# Fitting a nanobody to a peptidase C39-like domain

The last residue of this target is an aspartate, with one carboxylate on its side chain and another where the modelled chain ends. It belongs to a peptidase C39-like domain-containing protein, of which this sequence may be a single domain.

Target: MTGVNMRFEFYNENPAGRNVGDCTVRAISKALGQSWDATYWNLCIEGNLLKDMPSSNAVWGAYLRRQGFERDIVRDDMSVADFATENPHGTYILALSGHVVCVQDSIIYDTWDSGNEIVLYYWMKED

Starting nanobody: DVQLVESGGGLVQPGGSLRLSCAASESGYGYQRMAWYRQGPGEQRELVAVIRGDGGTRYADSVKGRFTISRDNAKNMVYLLMSNLRPEDTAVYYCNRSKSGPWGQGTQVTVSS

Co-folded model of the target and the binder:
């Protein structure tokens, strides 16, 4: 027994309490410790600079690079829960099929338990 | 739990070379991002070199041109080849996926006349 416990914690800091396709805003707000509103506006600014939708992978990825994050790959068929177990410390933003989730210190922060979803790639703060 | 074991340290004269090794207990762990860190006497742990899952590398300015990070996926090993060593390279060297831990015991490198 490793002592590391994979946990899901419901997280939604949308100021209106809505769940409206705002997974990138939600995950990034948790990862950066900034408000939903600040995250929303910063993604919109990045989108405007790139002339693309704020939710596109190119836009939220560019925003994260500006915040000092780097992107990397994972092995095939790695679940969010596997990722959290293998990366017990630190803050990560995981890209899934049609979804984005924050994993921080082994806890999955999402609006549902996305632990069984497959990770496509992830972002972490550059050392 | 994956365990990371550092080895290859020792006492070496200035200008000398060492190759550090990092063995991971589980297959595939070294295929992902891995990094070397070091902690000198009374200092905080600092990043030395990174090799990413996609093969890209990055080095601290203080070691560029002298240190080379590499890996052997067949052996599940990550290496740090240190050349032209200086007294200021004296430290305990650690391998890890990121600065966030957890940390092994490390391997001591001492550069002294």
């Amino acid at each position: 027994m490793t002592g590391v416990n994979m946990r899901f914690e419901f997280y939604n800091e949308n100021p209106a309490g809505r769940n409206v396709g705002d997974c990138t805003v939600r995950a990034i707000s948790k990862a950066l410790g900034q408000s939903w509103d600040a995250t929303y506006w910063n993604l919109c600014i990045e989108g405007n600079l790139l002339k693309d939708m704020p939710s596109s992978n190119a836009v939220w990825g560019a925003y994260l690079r500006r915040q000092g994050f780097e992107r990397d790959i994972v092995r095939d068929d790695m679940s969010v829960a596997d990722f959290a177990t293998e990366n017990p410390h630190g803050t990560y933003i995981l890209a899934l099929s049609g979804h984005v989730v924050c994993v921080q210190d082994s806890i999955i922060y999402d609006t549902w338990d996305s632990g069984n979803e497959i990770v496509l790639y992830y972002w972490m703060k550059e050392d | 739990d994956v365990q990371l074991v550092e080895s290859g340290g020792g006492l070496v004269q200035p200008g000398g070379s060492l190759r550090l090794s990092c063995a991971a207990s589980e297959s595939g762990y070294g295929y992902q991002r891995m990094a070397w860190y070091r902690q000198g006497p009374g200092e905080q742990r600092e990043l030395v070199a990174v090799i990413r899952g996609d093969g890209g590398t990055r080095y601290a300015d203080s070691v560029k041109g002298r240190f080379t990070i590499s890996r052997d996926n067949a052996k599940n090993m990550v290496y740090l080849l240190m050349s032209n060593l200086r007294p200021e390279d004296t430290a305990v060297y650690y391998c890890n996926r990121s600065k966030s831990g957890p940390w092994g015991q490390g391997t001591q490198v001492t550069v002294s006349s």

All structures and changes in binding here come from computation, not experiment. Numbering runs sequentially along each chain rather than following an antibody scheme. Each candidate makes one or more swaps in the running best, initially the starting nanobody.

## 1. R58N

The binder's Arg58, in CDR2, forms salt bridges with the target's Glu70 and Glu126. With asparagine there, the candidate ranks worse. No reliable pose emerges, probably because a short, neutral amide cannot bridge two acids.

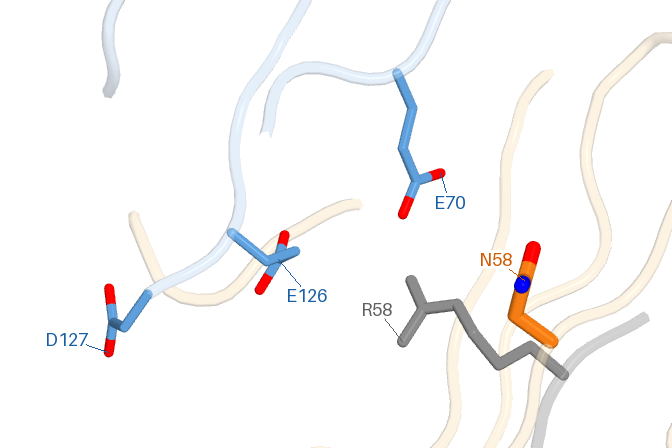
R58N, with the old side chain gray, the new one orange, and the target's Glu70, Glu126 and Asp127 blue. Dashes in these pictures mark polar contacts in a single prediction; the text follows the consensus of the predictions, so the two can differ.

## 2. R97Y

In CDR3, Arg97 hydrogen-bonds to the target's Asn87. Tyrosine ranks worse and leaves the binder's placement uncertain. A rigid ring may be a poor substitute for arginine's flexible, charged reach.

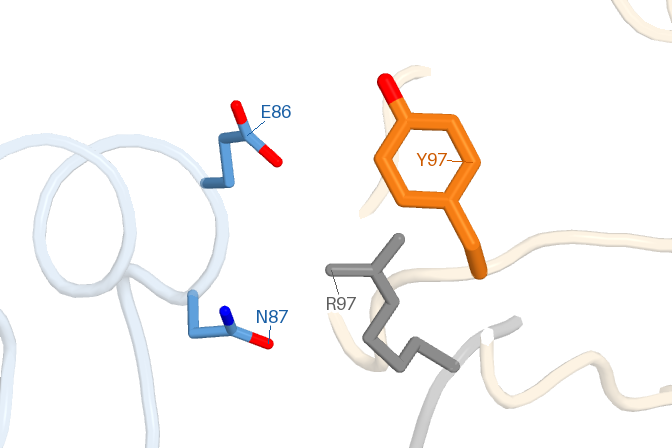
R97Y beside the target's Glu86 and Asn87.

## 3. G101A

Gly101 in CDR3 only grazes the target's His89. Alanine ranks better and joins the running best. It rests against His89, and that added contact seems to outweigh the loss of two others, from the binder's Arg33 and Leu47 to the target's Asp127.

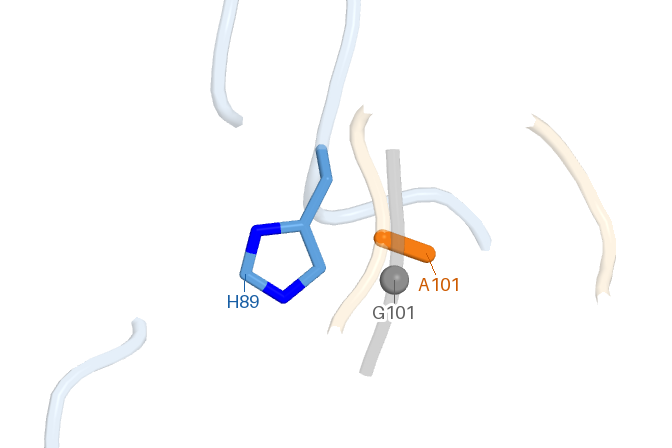
G101A beside the target's His89.

## 4. R52K, S98R and K99R

The binder's Arg52 lies against the target's Glu70 and Asp72, Ser98 brushes Met124 and Asp127, and Lys99 touches Asp127 and makes a backbone hydrogen bond with it. Together the swaps rank better, and all are kept.

Arg98 now forms a salt bridge with the target's Asp127, hydrogen-bonds to Tyr92 and the Lys125 backbone, and lies across Gly90, Tyr92 and Met124. Lys52 bonds to the backbone of the target's Arg71, while Arg99 adds a backbone bond to Glu126. Arg98 looks the likeliest contributor, though this candidate cannot separate the three.

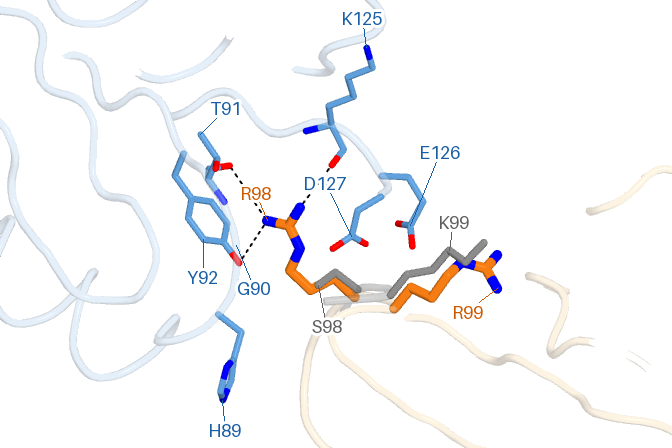
S98R and K99R with target residues including Tyr92, Lys125, Glu126 and Asp127.

## 5. R97N

The binder's Arg97 now hydrogen-bonds to the backbone of the target's Glu86. Swapping in asparagine ranks far worse. It finds no lasting partner, the pose shifts, and Arg98 loses its bond to the target's Tyr92. Arginine's reach may help hold CDR3 in position.

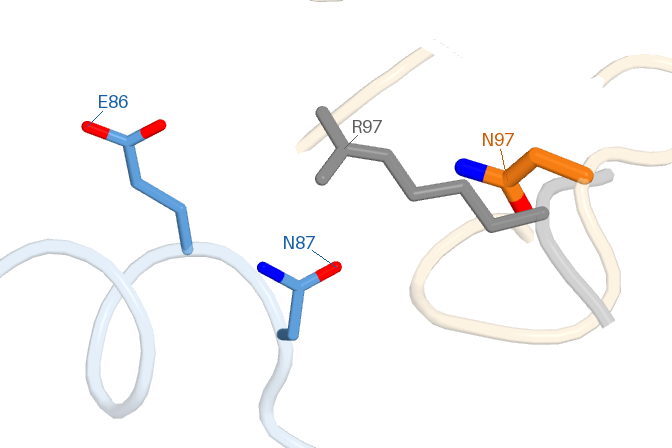
R97N near the target's Glu86 and Asn87.

## 6. A101R

Arginine replaces the binder's Ala101, which sits against the target's His89. The result ranks far worse. Arg101 hardly meets His89, and nearby Arg99 loses its backbone bond to the target's Asp127, suggesting that this spot suits a small residue.

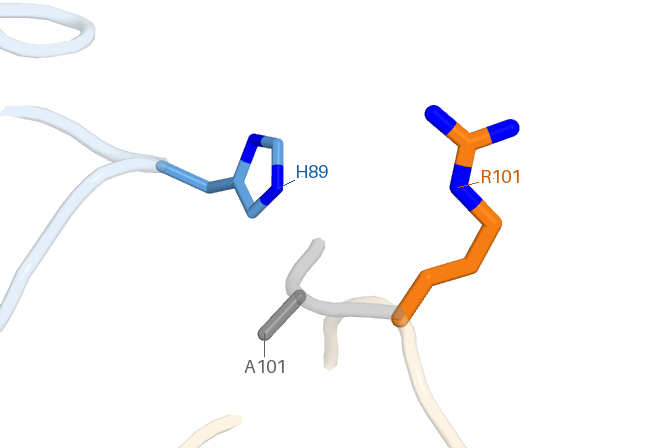
A101R beside the target's His89.

## 7. G53P

Gly53 in CDR2 makes a backbone hydrogen bond to the target's Asp72. With proline, the candidate ranks far worse and has no dependable pose. Proline lacks a backbone NH and restricts loop shape, either of which could break that bond.

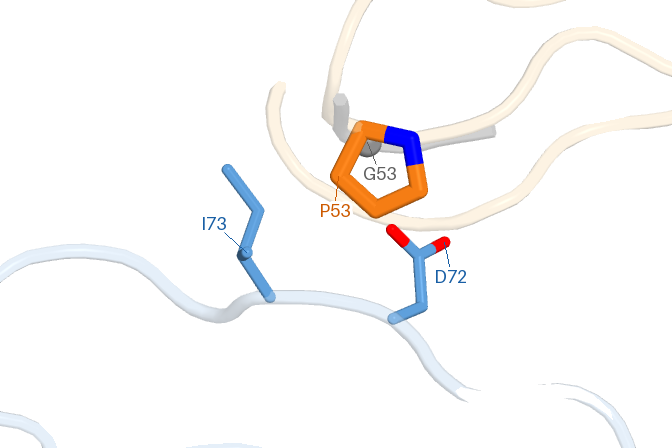
G53P laid onto the earlier design's pose, by the target's Asp72 and Ile73.

## 8. Q32S, R33H and G53H

In CDR1, Gln32 hydrogen-bonds to the target's Glu86, while Arg33 lies on Met124 and pairs with Glu126. Gly53 holds the target's Asp72. This combination ranks far worse, and no convincing complex forms. Losing the salt bridge or the glycine's flexibility could explain it, but no single swap can be blamed.

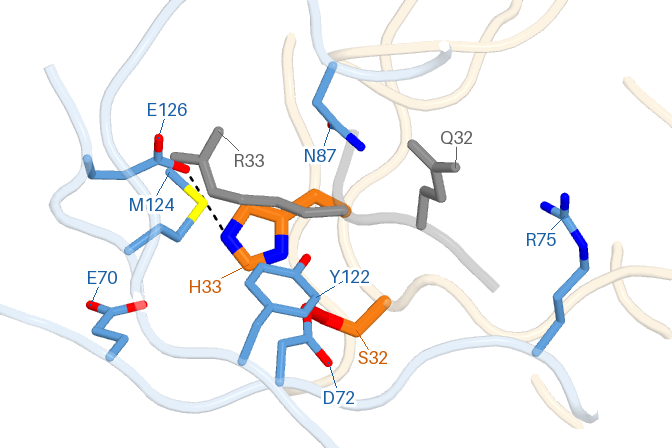
R33H and Q32S with target residues including Tyr122, Met124 and Glu126.

## 9. K52R, R99K and A101G

Three positions return to their starting residues. Beforehand, Lys52 contacts the target's Arg71 and Asp72, Arg99 its Glu126 and Asp127, and Ala101 its His89. The candidate ranks about the same, so the running best stands.

Contacts thin out at all three positions, although Ser100 picks up the target's His89. Only S98R now separates this candidate from the start, which suggests that Arg98 supplies much of the gain so far.

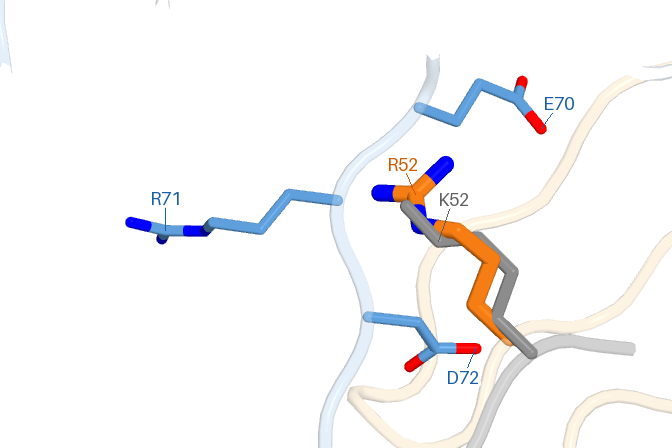
K52R beside the target's Glu70, Arg71 and Asp72.

## 10. R33V, G53K and R97K

The binder's Arg33 engages the target's Met124 and Glu126, Gly53 its Asp72, and Arg97 its Glu86 backbone. Changing all three ranks far worse, with no trustworthy pose. Net charge is unchanged, so the shape and placement of these residues apparently matter.

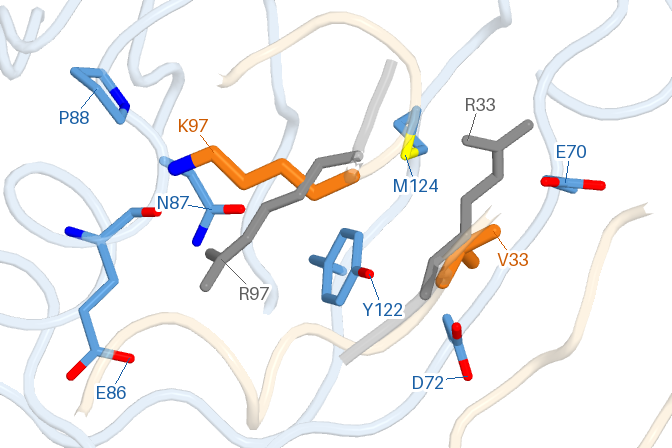
R33V and R97K laid onto the earlier design's pose, near the target's Glu86, Asn87 and Met124.

## 11. G30I

Gly30 in CDR1 has no consistent contact with the target. Isoleucine ranks better and is carried forward. It has no steady partner either, so direct contacts do not explain the gain. It may reshape the loop, since Gln32 gains hydrogen bonds to the target's Asn87 and Tyr122.

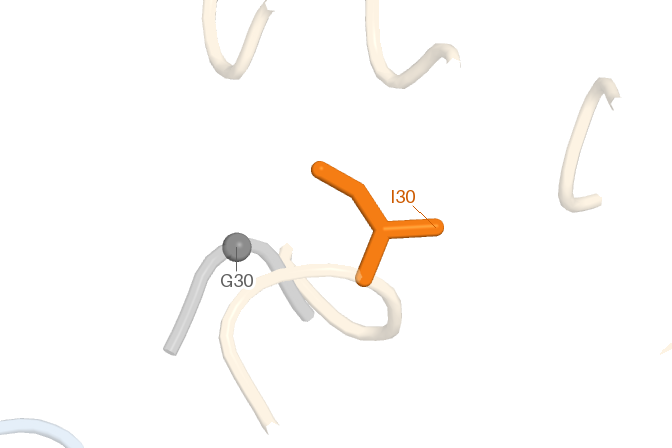
G30I, with no target residue close enough to draw.

## 12. R33W

Tryptophan takes the place of Arg33, the binder's link to the target's Met124 and Glu126. This candidate ranks far worse. The ring still covers Met124, but the salt bridge disappears, as does Arg98's bond to the target's Tyr92. Packing alone seems insufficient here.

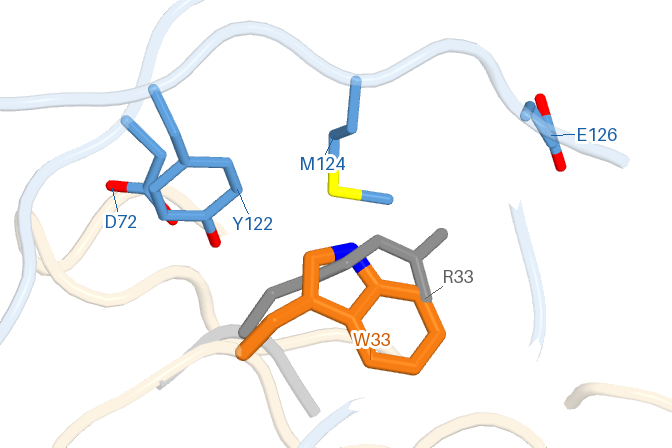
R33W among the target's Asp72, Tyr122, Met124 and Glu126.

## 13. P102I

Pro102 in CDR3 leans on the target's His89. The isoleucine version ranks far worse and cannot be placed with confidence. Proline's ring probably both fixes the loop's shape and offers a compact surface to the histidine.

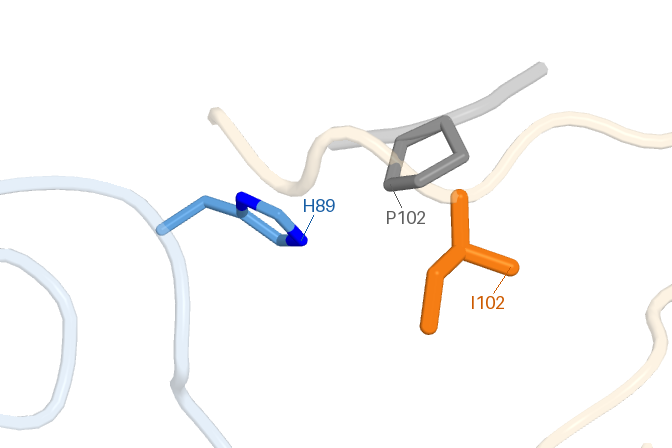
P102I laid onto the earlier design's pose, by the target's His89.

## 14. Y31F, Q32L and D54S

The binder's Tyr31 skims the target's Arg75, and Gln32 bonds to its Asn87 and Tyr122. Asp54 touches the target's Ile73 and makes a backbone bond to Asp72, bringing two negative charges close together. The trio ranks better and becomes the running best.

Phe31 packs against the target's Val74 and Arg75, and Leu32 settles onto its Val74, Met78 and Phe83. Ser54 keeps aspartate's contacts without the charge, while Arg97 gains a salt bridge to the target's Glu86. Hydrophobic burial and reduced repulsion may both help, but their shares are unknown.

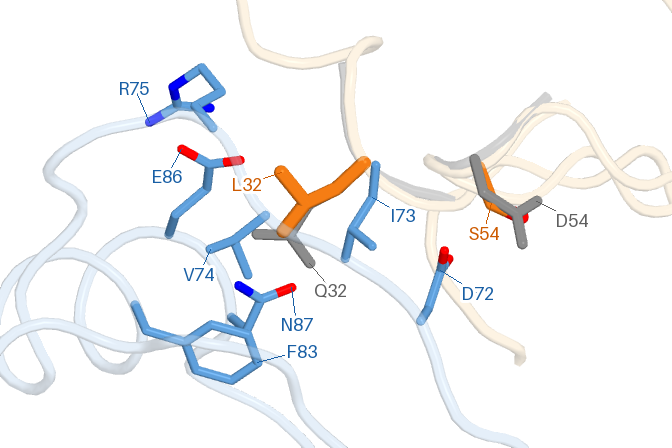
Q32L and D54S with target residues including Asp72, Ile73, Val74 and Phe83.

## 15. S54P

Ser54 meets the target's Ile73 and bonds through its backbone to Asp72. Proline here ranks far worse, leaving the pose unresolved. As at binder position 53, a missing NH or a stiffened turn is the likely cause.

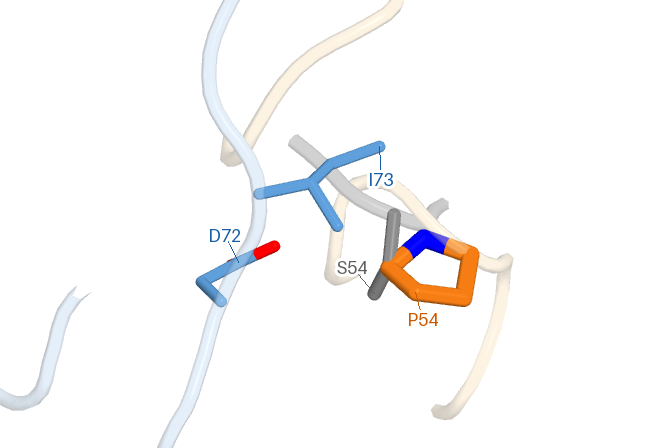
S54P beside the target's Asp72 and Ile73.

## 16. K52M

The binder's Lys52 bonds to the backbone of the target's Arg71 and lies along Asp72. Methionine leaves the ranking essentially unchanged and is not adopted. It keeps the Asp72 contact without the hydrogen bond, so lysine's charged tip appears dispensable.

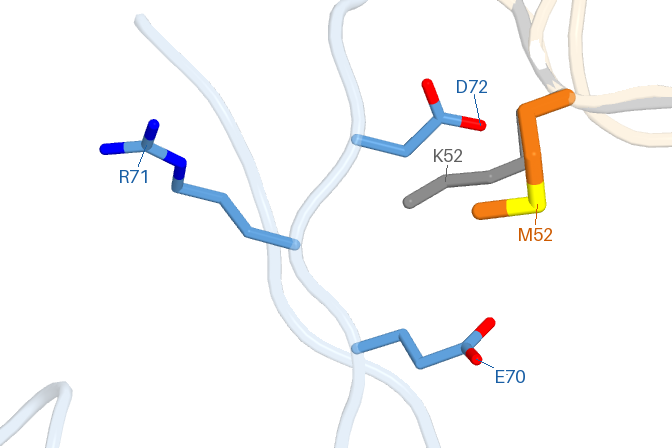
K52M beside the target's Glu70, Arg71 and Asp72.

## 17. L32Q, K52R and R99K

Leu32 covers the target's Val74, Met78 and Phe83, Lys52 meets its Arg71 and Asp72, and Arg99 holds its Asp127. Restoring the starting residues ranks worse.

Gln32 leaves the hydrophobic patch for the target's Asn87 and Tyr122, Arg52 pairs with its Glu70, and Lys99 stays on Asp127. Because K52R and R99K were tolerated in candidate 9, losing leucine is the likeliest cause, though it is not tested alone.

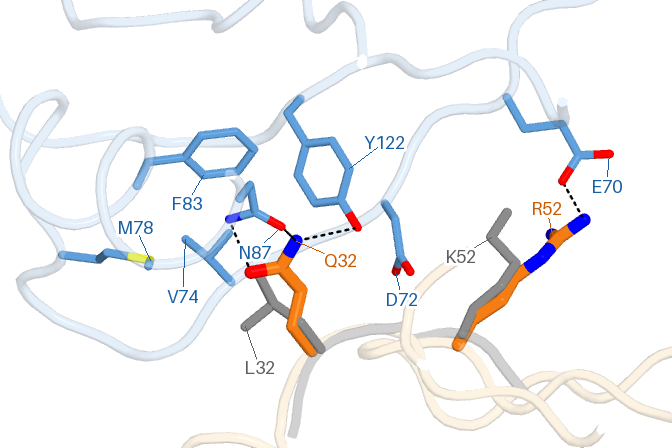
L32Q and K52R with target residues including Glu70, Val74, Met78 and Phe83.

## What this target wants

Candidate 14 is the overall best, carrying G30I, Y31F, Q32L, R52K, D54S, S98R, K99R and G101A. It ranks far better than the start, and its interface is predicted with confidence.

Final nanobody: DVQLVESGGGLVQPGGSLRLSCAASESGYIFLRMAWYRQGPGEQRELVAVIKGSGGTRYADSVKGRFTISRDNAKNMVYLLMSNLRPEDTAVYYCNRRRSAPWGQGTQVTVSS

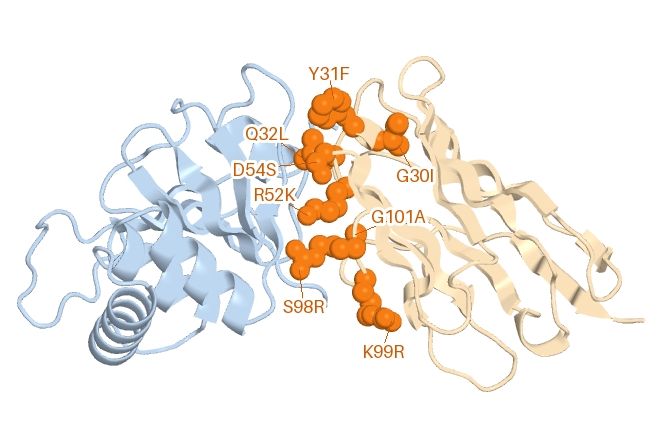
The final complex, with the target pale blue, the binder pale orange, and side chains that differ from the start as orange spheres.

The predictions favor arginines at binder positions 33, 58, 97 and 98, where they reach the target's acidic Glu70, Glu86, Glu126 and Asp127. They also favor a hydrophobic stretch in CDR1, with Phe31 and Leu32 on the patch around the target's Val74, and Ile30 perhaps shaping the loop.

Beside the target's Asp72, the preferred binder has glycine at 53 and a small, neutral serine at 54, both making backbone hydrogen bonds. Near the target's His89, it has a small residue at 101 and proline at 102. Binder positions 52 and 99 look more forgiving among the long side chains tried.

The computed rankings argue against neutral replacements for Arg33, Arg58 or Arg97, proline at 53 or 54, and a bulky, charged side chain at 101.